Client: The target is a bacterial polymerase beta nucleotidyltransferase domain-containing protein: MYNYFMDKYSPKLNNLFSQFEEIKIVYLFGSQATKRTAPLSDYDFALYLDPKITVNRKKEIMLTLIAEISKILQTNKIDLILLNDSIFPLLKFNILKEGILIYQKSPYKILVESAIYNEYFDFKVFSQSYSL

The starting minibinder is: SEARYETFGEFLARAKERFGPEGAQEIATKFSELKDRAEDDPDLREAVRELTRDLERELEELAR

Predicted starting complex, target first:
Amino acid sequence: MYNYFMDKYSPKLNNLFSQFEEIKIVYLFGSQATKRTAPLSDYDFALYLDPKITVNRKKEIMLTLIAEISKILQTNKIDLILLNDSIFPLLKFNILKEGILIYQKSPYKILVESAIYNEYFDFKVFSQSYSL
Amino acid sequence: SEARYETFGEFLARAKERFGPEGAQEIATKFSELKDRAEDDPDLREAVRELTRDLERELEELAR
């Protein structure tokens, strides 16, 4: 069954994301990914950006995306996180398992997901060592 | 081994056409590492199966 969010907003969001060469992959997660939507629901986006961009360009992109996504969704309850960050391995794993891929430049789905699953494996082994 | 390289060699050739030499090499490295780890992890094994289907679809599009 199709997600209402994907039918209504995906074309506009994909058009927005395609304007930035630096945006390689985008997932929707959180309450919208579970199909519990309301006008006050949080929209959580996880992005993978070109790792070679400057800090200033990254900041510019993130601010622009917050503004443009807020216009498209008609809400300011937008959260953006970066999959590029090396923290939150369980969060990233859950985004891949339960989130919705809404945009990618091929082959970034394969590259990003492989890296995240490898990071998850490393964290799982580390956690088992400490749990004993 | 040779069997892995034959399939892997076909993958690399098609991936270079689609994704360039650097993209192809990064995919090969990351995906091969994940497949090795998935042999003993049920959660990763399912993830690898899904990614393998995605990769095969990408390569089939190149073959057309």

What is the site like?

Consultant: It is mostly helical, running from target Y108 to Q128, with Q104, S106 and P107 just before it. Nonpolar I110 and L111 lie toward one end and aromatic Y117 and F121 farther along, among polar and charged neighbors. All structures and binding effects here are computed, not measured.

Client: The opening round is G23K, in binder helix 2. What happens?

Consultant: Predicted affinity rises. The starting design has no reliable placement, whereas the variant settles with K23 against target P107, Y108 and L111. Lysine plausibly offers both a long packing surface and a steadier helix than glycine. This becomes the parent sequence, the best so far, on which new mutations are made and judged.

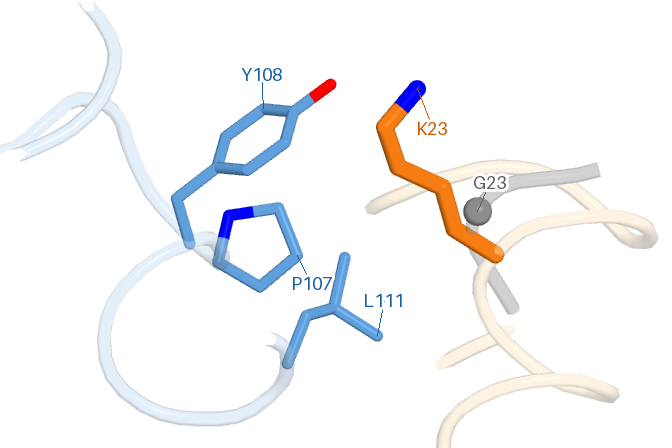
G23K beside target P107, Y108 and L111, with the old side chain gray, the new one orange and target residues blue. These views use one predicted model apiece and draw its polar contacts as dashes; the description keeps to bonds found in a majority of the models.

Client: What about E33D in helix 2 with L51K in helix 3?

Consultant: The pair ranks lower and is dropped. Binder E33 touches target N118, and L51 lies against I110, E113, S114 and Y117; once mutated, the binder has no dependable pose. Burying lysine's charge may be costly, but the two effects cannot be separated.

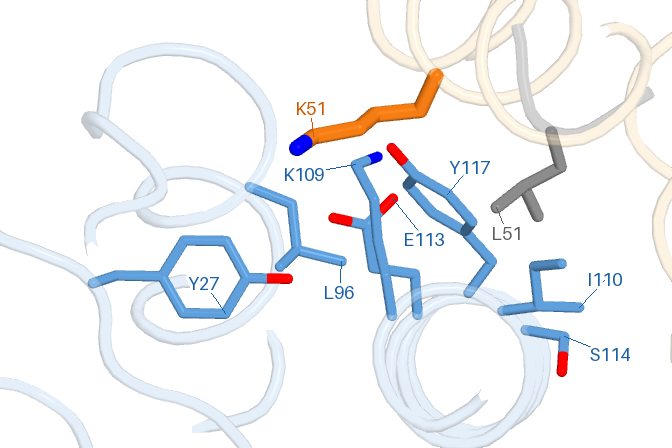
L51K laid onto the earlier pose, near target I110, E113, S114 and Y117.

Client: And L44Y, in helix 3?

Consultant: It scores below the parent sequence. Leucine nestles against target Y117 and F121, while tyrosine leaves the binder's placement uncertain. Its larger, hydroxyl-tipped ring may not fit, and L44 stays.

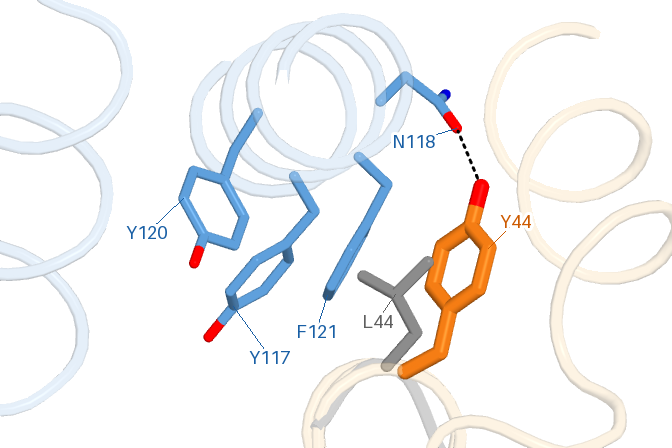
L44Y with target Y117, N118, Y120 and F121.

Client: How does the neighboring D43K fare?

Consultant: The ranking is essentially unchanged, so D43 remains. Aspartate rests on target F93, and lysine only grazes F93 and Y120. Charge here seems to matter little.

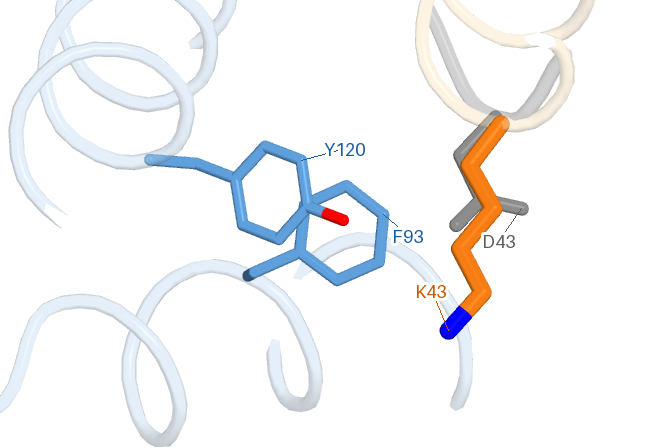
D43K near target F93 and Y120.

Client: What does L44Q do?

Consultant: It brings a large predicted loss and is discarded. Leucine's packing on target Y117 and F121 again gives way to an uncertain pose. With tyrosine also disfavored, these rings seem to prefer a wholly nonpolar partner of moderate size.

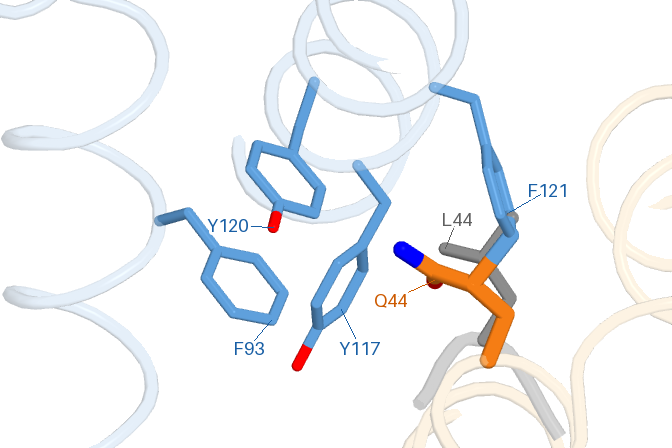
L44Q among target F93, Y117, Y120 and F121.

Client: And D41F, in the loop between helices 2 and 3?

Consultant: That ranks higher and is carried forward. Aspartate's salt bridge to target K124 is exchanged for packing on F121, K124 and Q128, so the ring probably covers more surface. Elsewhere, binder D43 gains packing and a hydrogen bond with target Y120, while binder F19 leaves target S106.

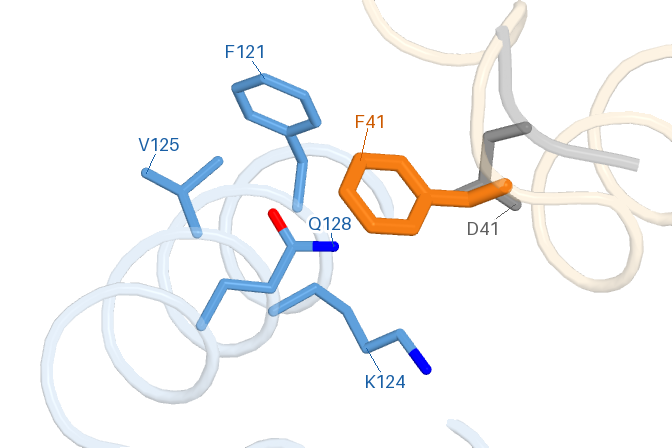
D41F with target F121, K124, V125 and Q128.

Client: What comes of K23Y together with F41D?

Consultant: Predicted affinity falls, so neither is kept. Tyrosine touches target Y108 but lacks lysine's contacts with P107 and L111, and aspartate trades the ring's packing for the old K124 salt bridge. Binder E26, I27 and F31 also lose contacts around target I110 and L111, though binder F11 and F19 gain some nearby. Either mutation could be responsible.

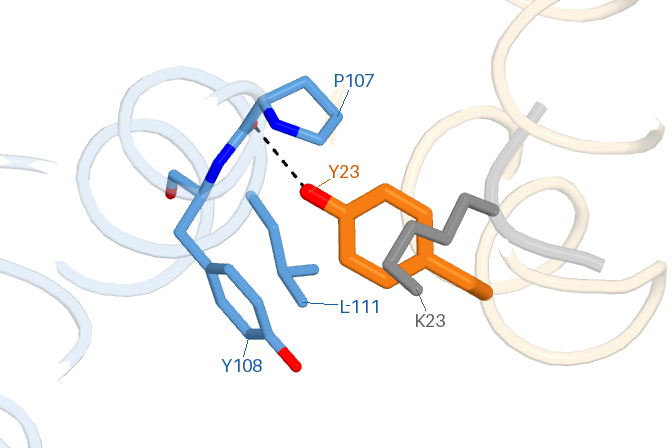
K23Y beside target P107, Y108 and L111.

Client: How about D43E and A47I, both in helix 3?

Consultant: They give a predicted gain and join the parent sequence. Position 43 shifts from target F93 and Y120 to F121, keeping a salt bridge to K124. Position 47 keeps target Y117 and swaps F93 for F121. Binder E33 and L34 gain hydrogen bonds to target N118, while binder L44 and L51 shed some packing. Isoleucine may fill space beside the rings better than alanine, but this round does not isolate it.

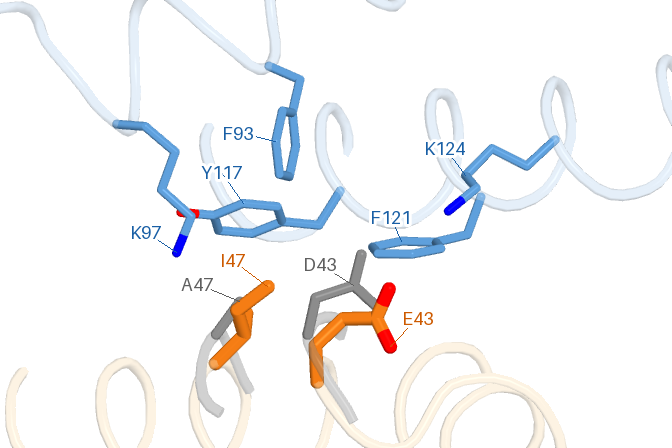
D43E and A47I, with the old binder laid onto the new pose, near target F93, Y117, F121 and K124.

Client: What about R37K, in helix 2?

Consultant: It scores above the parent sequence and is adopted. Lysine preserves arginine's hydrogen bond to target N118 and salt bridge to D122, and adds packing on F121 and D122. The slimmer tip may sit more snugly, although binder E33 loses its hydrogen bond to N118.

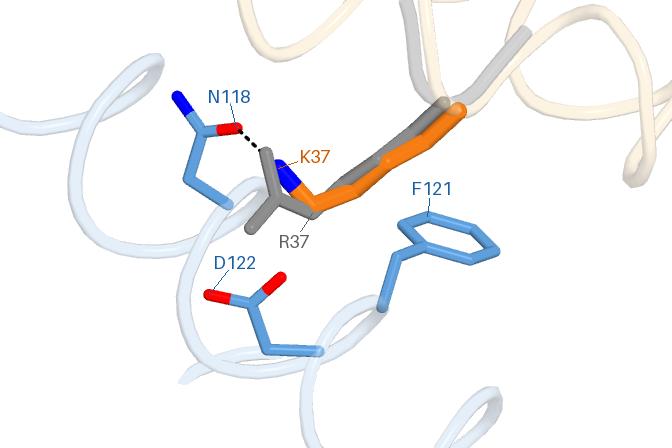
R37K with target N118, F121 and D122.

Client: And the reversal E43D?

Consultant: It ranks about level, and E43 stays. The shorter aspartate still touches target F121 but loses the K124 salt bridge. That bridge appears dispensable, which suggests A47I mattered more in the earlier pair.

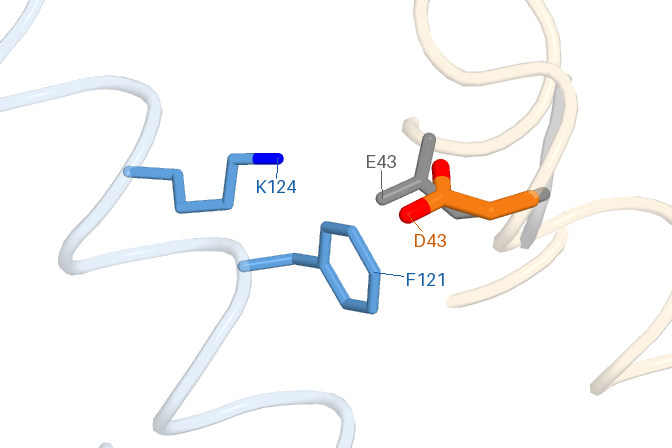
E43D near target F121 and K124.

Client: This round combines F11L in helix 1 with K30Q in helix 2. How does it go?

Consultant: The combination ranks better, and both are kept. Neither residue at position 11 has a lasting target contact. Glutamine retains lysine's packing on target S114 and A115 and its backbone hydrogen bond to N118, and also bonds to N118 through its side chain. Amide pairing is a plausible explanation, but L11 could contribute through the binder's fold.

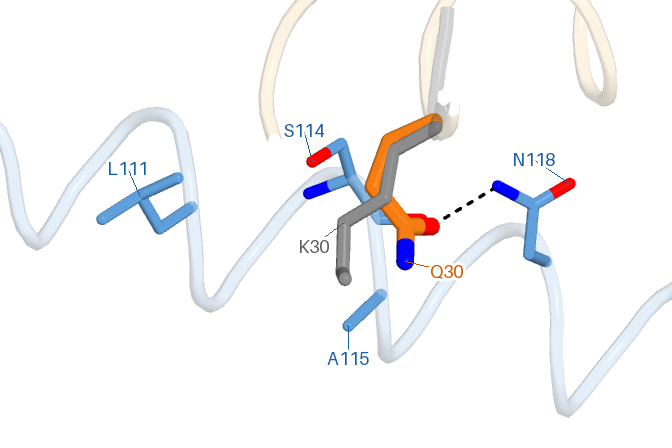
K30Q beside target L111, S114, A115 and N118.

Client: What happens with L55N, in helix 3?

Consultant: Predicted affinity falls sharply, so L55 remains. Leucine rests against target I110; asparagine does too, and even hydrogen-bonds to its backbone. Binder I27 and L51 gain contacts while K23, Q30 and K37 lose some. A new hydrogen bond apparently cannot replace nonpolar cover for I110.

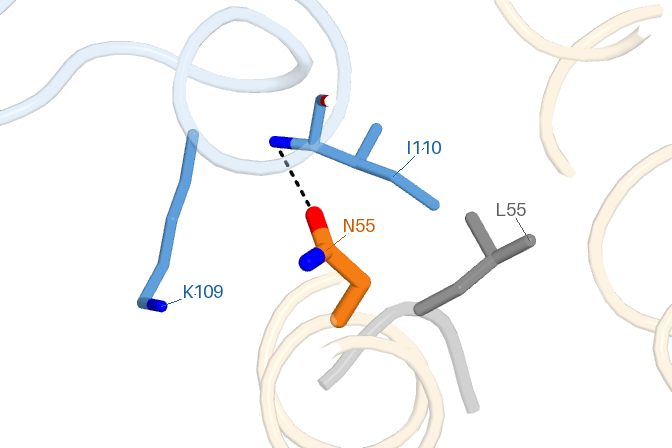
L55N with target K109 and I110.

Client: And F31W, in helix 2, with E43G?

Consultant: That is a predicted loss, and both are set aside. Tryptophan meets target I110 as phenylalanine does, but glycine gives up F121 and K124, and binder D54 stops packing against target K109. The bulkier ring may crowd the interface, or glycine may loosen helix 3.

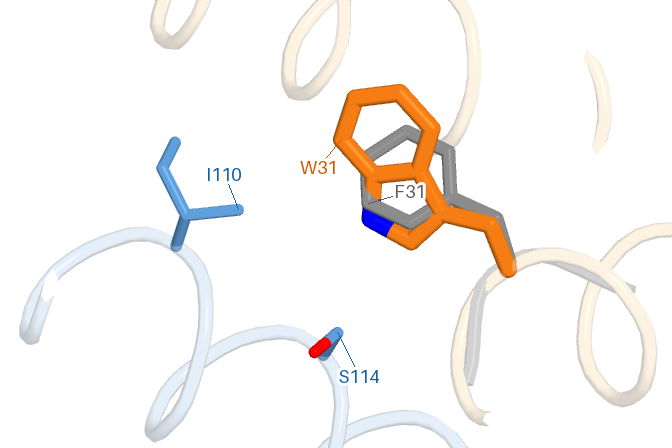
F31W near target I110 and S114.

Client: What if K23Y accompanies F31W?

Consultant: This variant ranks worse and is not kept. Tyrosine holds target P107 and L111 and bonds to the P107 backbone, but loses Y108. Tryptophan keeps I110 and adds a hydrogen bond to target S114. Binder F19 and L51 lose contacts, and D54's packing moves from target K109 to I110. Larger rings may disturb the fit, though neither is tested alone.

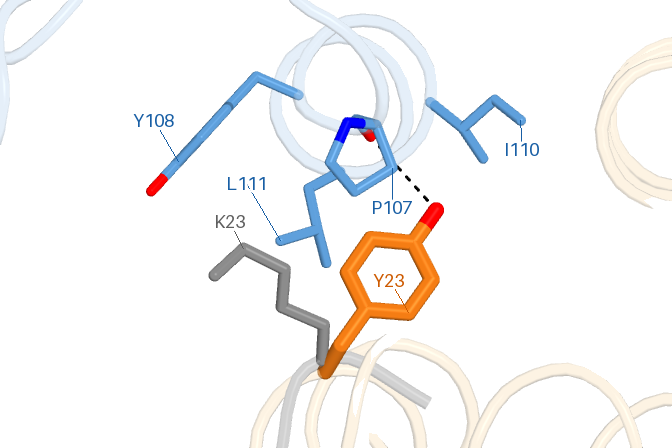
K23Y among target P107, Y108, I110 and L111.

Client: How do F41D and E43D do together?

Consultant: Predicted affinity holds roughly steady, and the parent sequence stands. Position 41 keeps target F121 but loses K124, V125 and Q128, while position 43 no longer engages F121 or K124. The contacts do not explain why this costs so little, given the earlier gain from D41F.

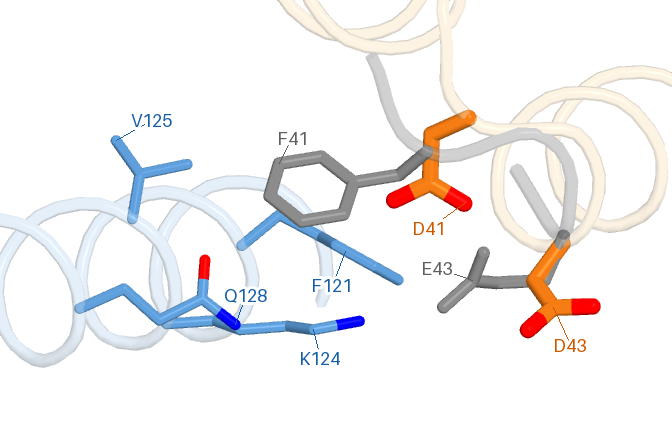
F41D and E43D with target F121, K124, V125 and Q128.

Client: And Q30N?

Consultant: It scores about even, so Q30 stays. Asparagine keeps the backbone bond to target N118 and the packing on S114, loses A115, and redirects its side-chain hydrogen bond from N118 to S114. Either amide seems able to find a partner.

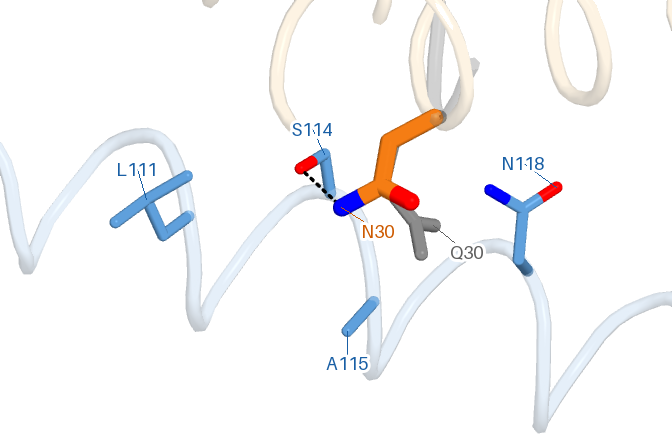
Q30N beside target L111, S114, A115 and N118.

Client: Which design comes out best overall?

Consultant: The one carrying F11L, G23K, K30Q, R37K, D41F, D43E and A47I. It ranks far higher than the start and has a confidently predicted interface: SEARYETFGELLARAKERFGPEKAQEIATQFSELKDKAEDFPELREIVRELTRDLERELEELAR

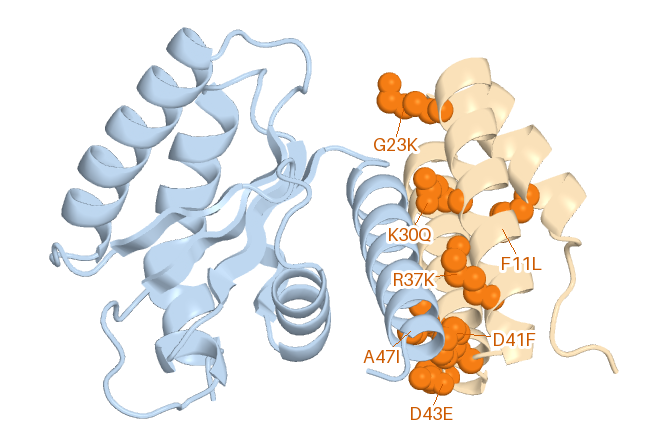
The whole final complex, with the target pale blue, the binder pale orange and side chains that differ from the start as orange spheres.

Client: So what does this target want from a binder?

Consultant: The predictions favor nonpolar packing from helices 2 and 3 on both sides of a polar center. At one end, binder I27, F31 and L55 cover target I110, while K23 lies across target P107, Y108 and L111. Farther along, aliphatic binder L34, L44, I47 and L51 meet the patch formed by target Y117 and F121. In the center, an amide at binder position 30 and lysine at 37 suit target S114, N118 and D122. Phenylalanine at binder position 41 helps in one background but appears replaceable later, and position 43 tolerates either charge.

The clearest things to avoid are polar replacements for binder L44 and L55, and tyrosine at 44. K23Y, F31W, E33D, E43G and L51K also look unfavorable, but that evidence comes only from paired mutations.